# Mutating a nanobody against ribosome hibernation promoting factor

Target, bacterial ribosome hibernation promoting factor: MNIAITFRQMDATEAVKGYATDKITKLQKFLRQPMQTQVTVSCQNREHTVEVDLHSGTQRFHAHEASDDMYASIDKVVDKLERQIRAHKDNKKGAERASERLLTPTEDD

Starting nanobody: QVQLQESGGGVVGPGGSLRLACAFSGRTSSIISVAWFRQTPGEERDFVAAIMWSDDGTSYGDFVEGRFTITRDNAKNTVNLQMNFLKPEDTADYYCAALVRRGSSSTLGYWGQGTQVTVSS

Co-folded model of the target and the binder:
Amino acid sequence: MNIAITFRQMDATEAVKGYATDKITKLQKFLRQPMQTQVTVSCQNREHTVEVDLHSGTQRFHAHEASDDMYASIDKVVDKLERQIRAHKDNKKGAERASERLLTPTEDD
Amino acid sequence: QVQLQESGGGVVGPGGSLRLACAFSGRTSSIISVAWFRQTPGEERDFVAAIMWSDDGTSYGDFVEGRFTITRDNAKNTVNLQMNFLKPEDTADYYCAALVRRGSSSTLGYWGQGTQVTVSS
Repeated sequence: MNIAITFRQMDATEAVKGYATDKITKLQKFLRQPMQTQVTVSCQNREHTVEVDLHSGTQRFHAHEASDDMYASIDKVVDKLERQIRAHKDNKKGAERASERLLTPTEDD
Repeated sequence: QVQLQESGGGVVGPGGSLRLACAFSGRTSSIISVAWFRQTPGEERDFVAAIMWSDDGTSYGDFVEGRFTITRDNAKNTVNLQMNFLKPEDTADYYCAALVRRGSSSTLGYWGQGTQVTVSS
């Protein structure tokens, strides 16, 4: 279980690191296995971008968000990841029931 | 560096209770969260519970179903897992893990050695 944060085209700040780390750590409750996370934070032309690669066991999730506010970008990317994780969990339950027969090819495995 | 040691494992009957403790030492000022995971032979580690340093917020794996409580004791440098209404399915090695801020860009996980919980049918 780890989180690595890389800052590109901007100076690192402890406030941004702390905020991102806290919000991302709270995703663990939706993931069965320990998570491994890489975060890239950048600011270019007043656009604050956050990109996250998250791994848990064999599951991989990726999200990216941008806005004019770094904390808003972090909130959006974490919300997007949570939705992906929850959707994958629901699809896996449906696929497990339907894994005896394939019904919908929407899984992201 | 942070070192973790679990204790409180043992053998109980179904419906019994156990209290696990995770003692942490070393550079503990950078701890962000402590979590419990469990592992049965041949399986991956499963999330049990976590507590955040920032707001003392707690979270639990779905299988806990209100039976376990994670708490933090700052005076003793411990995190405790109270486990009630234990089932045979709860039989596992229980590991605590600390997420620790290290350096300017890295947050690293540290693991204890585990404590065995056995719920005999």

The site comprised the target's N-terminal strand, a neighboring helix and the following loop. The nanobody's CDR3 paired with the backbone of target Met1, Ile3 and Ile5, CDR2 met the helix around Asp22 and Lys26, and the framework covered Gln28 through Pro34. All structures and outcomes here are model predictions, plausible but untested by experiment.

Each round mutated the incumbent, the best design so far. Numbering is sequential along each chain, rather than by an antibody scheme.

## S33L and M52L

With S33L and M52L, predicted affinity was severely compromised. Binder Met52 had packed against target Asp22, Thr25 and Lys26, while Ser33 grazed Thr25. Two branched leucines may have crowded this helix face, but no reliable pose emerged to confirm it.

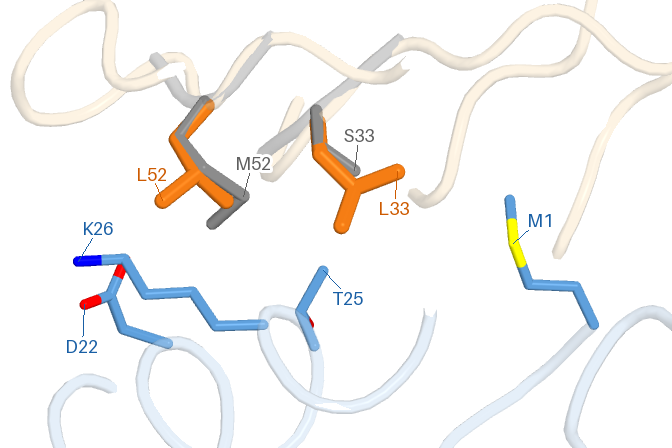
M52L and S33L are overlaid on the earlier pose near target Asp22, Thr25 and Lys26, with old side chains gray, new ones orange and target residues blue. Throughout, dashed lines are the polar contacts of just the one model drawn; the text goes by what most predictions agree on, which may be fewer bonds.

## D55N and V100A

Binding was modelled for D55N and V100A, which hurt it. Binder Asp55 had formed a salt bridge with target Lys26. Neutral asparagine only brushed that lysine, and binder Met52 also lost its packing there. Position 100 made no steady contact either way, making the lost charge the likelier cause.

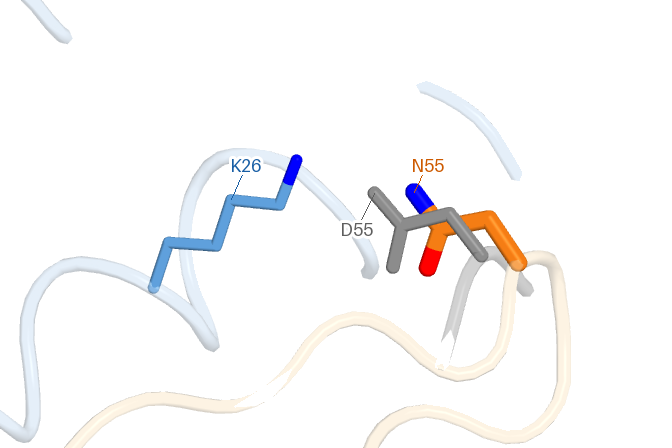
D55N is shown beside target Lys26.

## D55N, R101Y and L108I

In the presence of D55N, R101Y and L108I, predicted binding appeared diminished. The salt bridge and Met52's packing on target Lys26 disappeared again. In CDR3, Tyr101 packed against target Lys17 and Thr107 gained a hydrogen bond to the target strand, while position 108 remained marginal. These gains apparently could not offset the losses.

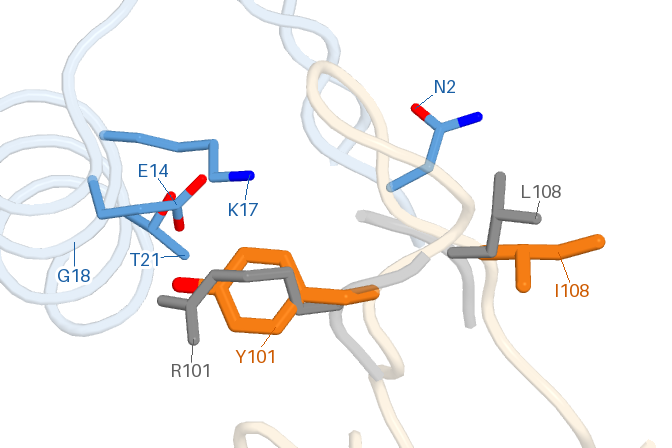
R101Y and L108I are shown with target Asn2, Glu14 and Lys17.

## M52H and L108P

Comparing M52H and L108P with the incumbent, the predicted advantage went to the variant, which replaced it. Binder His52 kept the packing on target Thr25 and Lys26 but left Asp22. Pro108, like leucine, hardly touched the target. The contacts did not explain the gain, although proline may have stiffened CDR3.

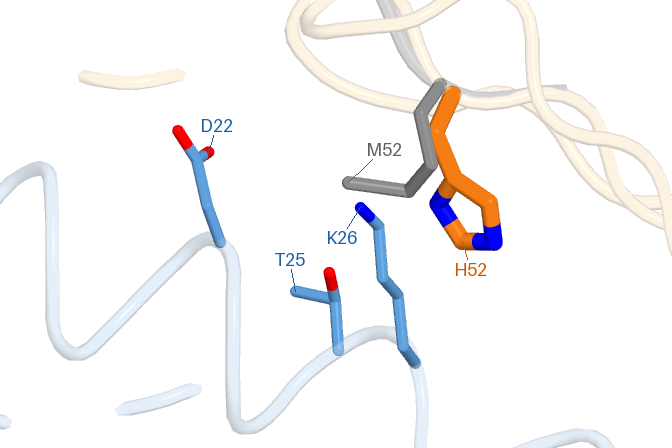
M52H is shown with target Asp22, Thr25 and Lys26.

## H52V, G103S and S104E

Predicted affinity fell sharply with H52V, G103S and S104E. Binder Val52 reached target Lys26 but no longer Thr25. Ser103 lost the backbone hydrogen bond that glycine had made to target Lys17, whereas Glu104 retained its own. Either loss could have contributed.

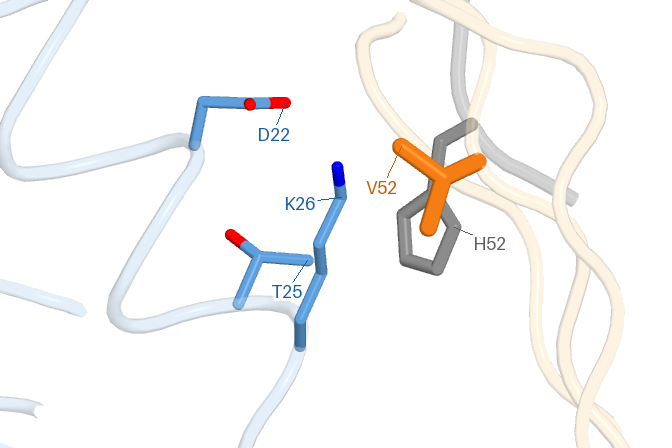
H52V is shown with target Asp22, Thr25 and Lys26.

## D55Q, A97V and G109F

D55Q, A97V and G109F greatly hurt modelled binding, and no dependable pose was found. Glutamine removed the charge that paired with target Lys26. The other mutations added bulk near target Met1, which binder Ala97 had grazed and Gly109 had bonded backbone to backbone. Their effects could not be separated.

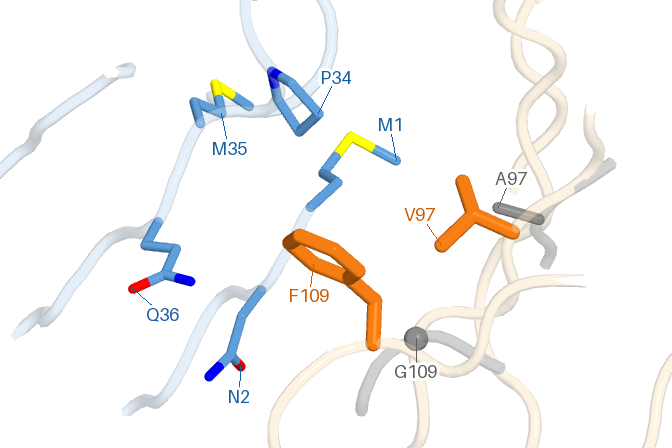
G109F and A97V are shown near target Met1, Asn2 and Pro34.

## L99R and G109V

With L99R and G109V present, predicted binding appeared much diminished. Binder Leu99 had packed against target Met1, Asn2 and Thr25. Arginine would put a charge into that largely nonpolar contact, and valine might disturb the backbone bond to Met1. Without a convincing pose, both explanations remained conjecture.

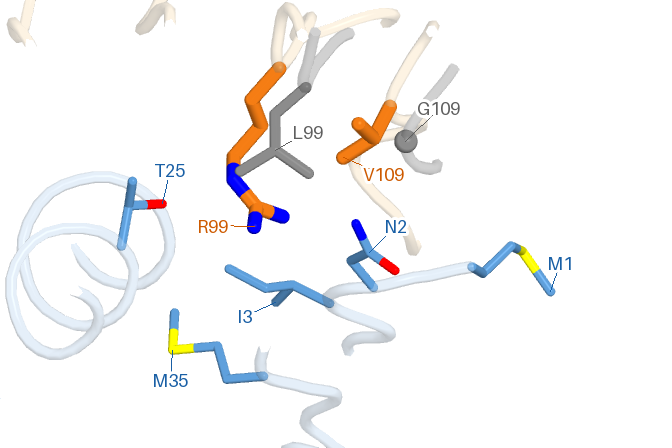
L99R and G109V are shown near target Met1, Asn2 and Thr25.

## D55S and G109S

Against D55S and G109S, the incumbent held a large predicted advantage. The variant could not be placed with confidence. Serine at binder position 55 could not form the salt bridge with target Lys26, although an effect of Ser109 beside target Met1 could not be excluded.

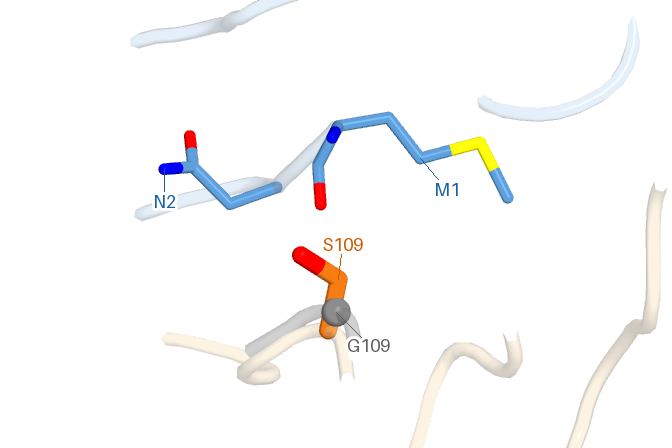
G109S is overlaid on the earlier pose beside target Met1 and Asn2.

## S105G, S106F and G109E

Predicted affinity was essentially unaltered by S105G, S106F and G109E, so the incumbent stayed. Binder Gly105 preserved the backbone bond to target Ile5, and Phe106 extended its position's packing from Ala4 to Asn2 and Ile3. Glu109 hydrogen-bonded to the backbone of Met1 and Asn2, so glycine was not indispensable. Binder Ile32 and Phe37 lost contact with target Thr21 and Met1, respectively, perhaps cancelling the gains.

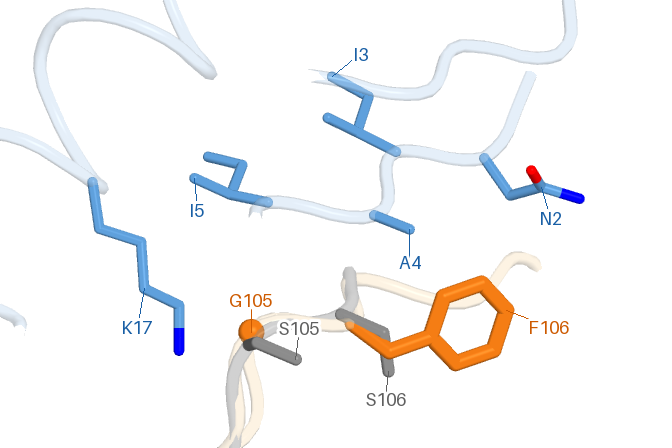
S105G and S106F are shown with target Asn2 through Ile5 and Lys17.

## I32M, S59G and R101G

Binding was modelled for I32M, S59G and R101G, which helped it and gave a new incumbent. In CDR1, Ile32 had packed only on target Thr21, whereas the longer, flexible methionine also reached Gly18 and Asp22. Binder Ser54 gained a hydrogen bond to target Lys26. Gly59 largely gave up target Lys29, and Gly101 made no steady contact. Better coverage of the helix was a plausible explanation.

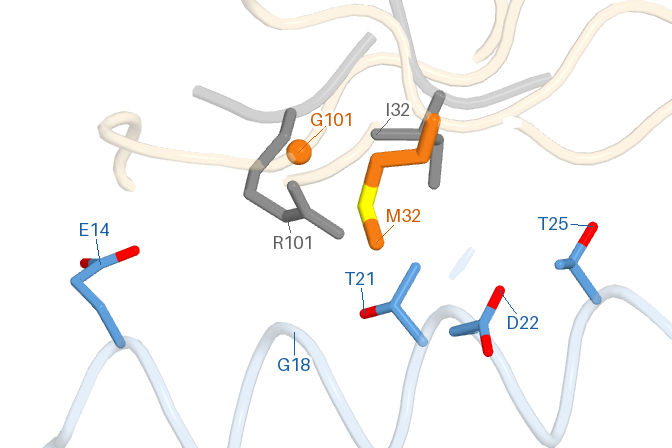
I32M and R101G are shown with target Glu14, Gly18, Thr21 and Asp22.

## A97M and A98P

In the presence of A97M and A98P, predicted binding appeared weaker. Both binder alanines had grazed target Met1. Met97 now packed against it, but Pro98 made no steady contact, and binder Gly109 lost its backbone bond to Met1. Added bulk or proline's rigidity may have shifted the base of CDR3.

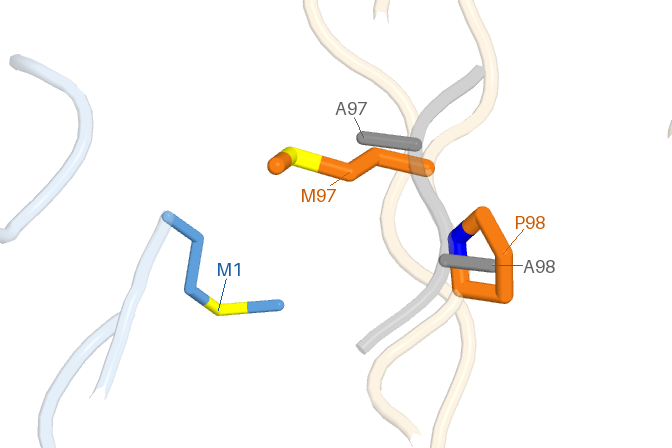
A97M and A98P are shown beside target Met1.

## A35F and G101R

A35F and G101R won the predicted comparison, and the variant became the incumbent. Binder Ala35 had contacted only target Met1, whereas phenylalanine also reached Thr25 and Gln28, probably filling space between strand and helix. The restored Arg101 only skimmed target Glu14 and Gly18. Elsewhere, binder Asp62 gained a salt bridge to target Lys93, Leu99 packed on Met1 and Arg102 bonded through its backbone to Lys17, although Met32 left Gly18.

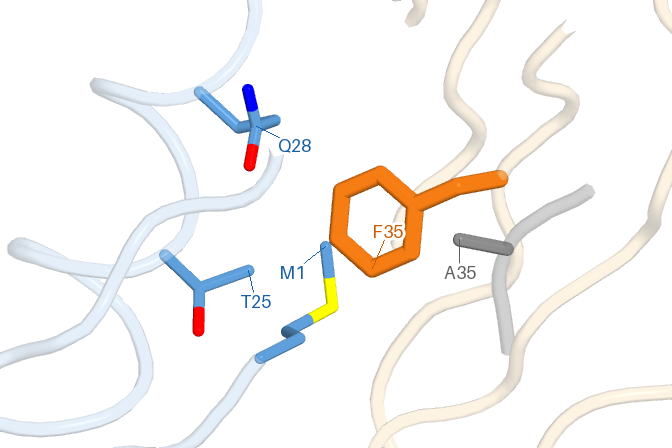
A35F is shown with target Met1, Thr25 and Gln28.

## L99I and S105E

Predicted affinity was badly compromised by L99I and S105E, and the nanobody adopted a different pose. Binder position 99 moved from target Met1 and Thr25 to Pro34 and Gln36, while Glu105 lost the backbone pairing with Ile5. Isoleucine's branching close to the backbone may have fitted poorly, but either mutation could have caused the shift.

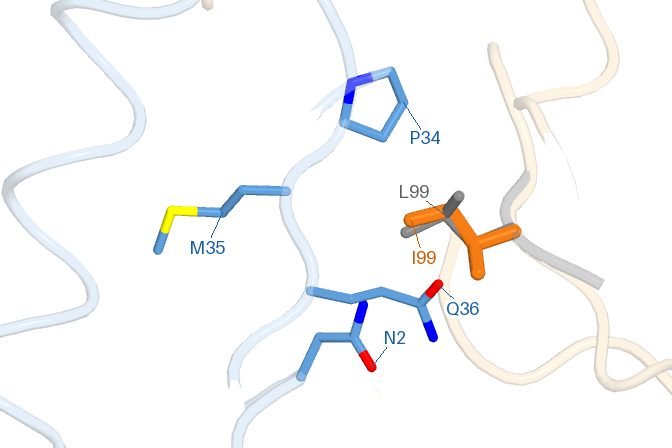
L99I is shown near target Pro34 and Gln36, with the old binder overlaid on the new pose.

## M32I and S104R

M32I and S104R neither helped nor hurt modelled binding appreciably, and the incumbent stayed. Binder Ile32 kept target Thr21 but lost Asp22. Arg104 retained the bond to target Lys17, as suits a backbone interaction. Binder Ser54's hydrogen bonds and the Lys93 salt bridge vanished, but new contacts, including one from Ser33 to target Thr25, may have compensated.

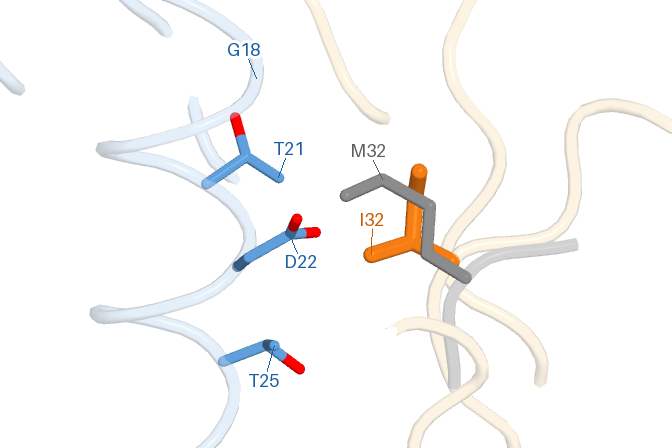
M32I is shown with target Gly18, Thr21, Asp22 and Thr25.

## D55Q and P108M

With D55Q and P108M, predicted binding appeared greatly diminished, leaving no trustworthy pose. Binder Asp55's charge pairing with target Lys26 was again removed. Pro108 had scarcely touched target Met1 and Asn2, so any cost of replacing it may have involved loop shape.

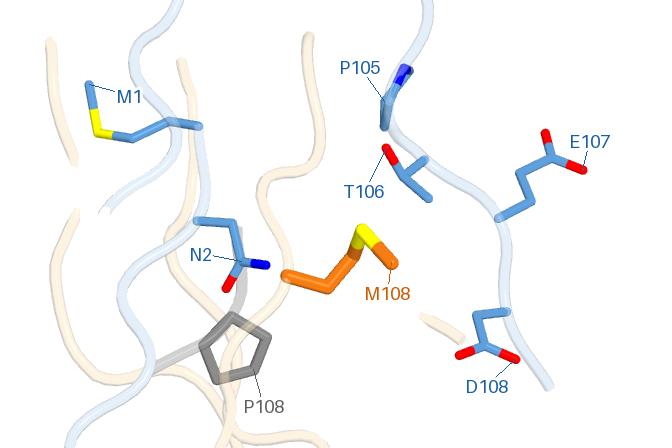
P108M is shown near target Met1, Asn2 and Pro105 through Asp108.

## F35M and R101K

F35M and R101K roughly tied with the incumbent in predicted binding and were not kept. Binder Met35 held target Met1 and Gln28 but lost Thr25, and Lys101 made no steady contact. Binder Trp111 gained packing on Met1, while Phe47 lost it on target Arg32. A large nonpolar side chain seemed adequate at position 35 even without a ring.

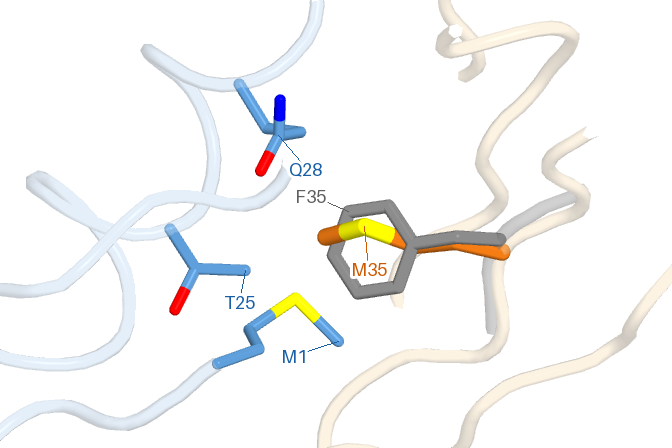
F35M is shown with target Met1, Thr25 and Gln28.

## R101S, S106A and G109A

Predicted affinity was about the same with R101S, S106A and G109A, leaving the incumbent in place. Binder Ser101 made no steady contact, and Ala106 lost serine's hydrogen bond to target Asn2. Ala109 kept the backbone bond to Met1 and added packing there. Losses elsewhere, at target Met1, Arg32 and Lys93, carried no evident net cost.

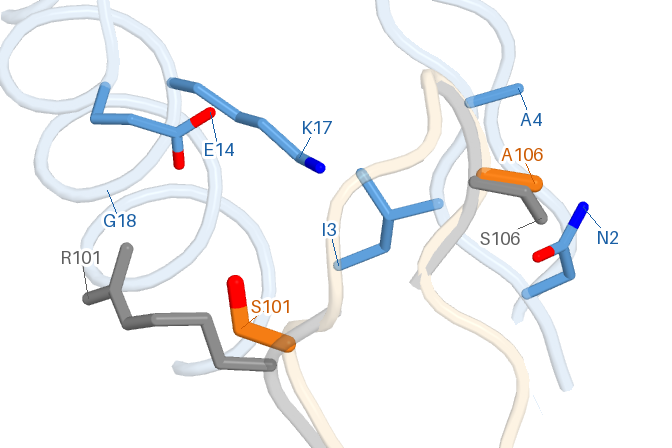
S106A and R101S are shown with target Asn2 through Ala4, Glu14 and Lys17.

## What the predictions favor for this target

The best design carried I32M, A35F, M52H, S59G and L108P. It had a confidently modelled interface and was predicted to bind far better than the starting nanobody.

Final nanobody: QVQLQESGGGVVGPGGSLRLACAFSGRTSSIMSVFWFRQTPGEERDFVAAIHWSDDGTGYGDFVEGRFTITRDNAKNTVNLQMNFLKPEDTADYYCAALVRRGSSSTPGYWGQGTQVTVSS

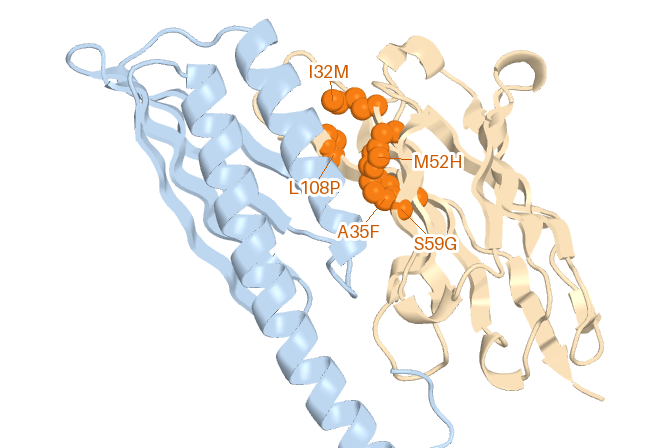
The final complex is shown with the target pale blue, the binder pale orange and side chains differing from the start as orange spheres.

The predictions favor a CDR3 that pairs with the target's N-terminal strand through the backbone of binder positions 105, 107 and 109. Around target Met1, Thr25 and Gln28, they favor leucine at binder position 99 and a large nonpolar residue, phenylalanine or methionine, at 35.

Along the helix, they favor binder Asp55 opposite target Lys26, histidine at 52, and methionine or isoleucine at 32 against Thr21. The framework's contribution went untested by mutation: Phe37, Phe47 and Trp111 supplied packing, while Asp46 and Asp62 paired with target Arg32, Lys89 and Lys93. Binder position 101 appeared permissive.

Above all, the predictions argue against neutralizing Asp55, since every variant that did so fared worse. Replacing Leu99, placing leucine or valine at 52, or introducing proline at 98 also accompanied losses. Position 109 accepted alanine and glutamate, but variants with phenylalanine, valine or serine there lost their pose. Because mutations always came in groups, each of these preferences remains an inference.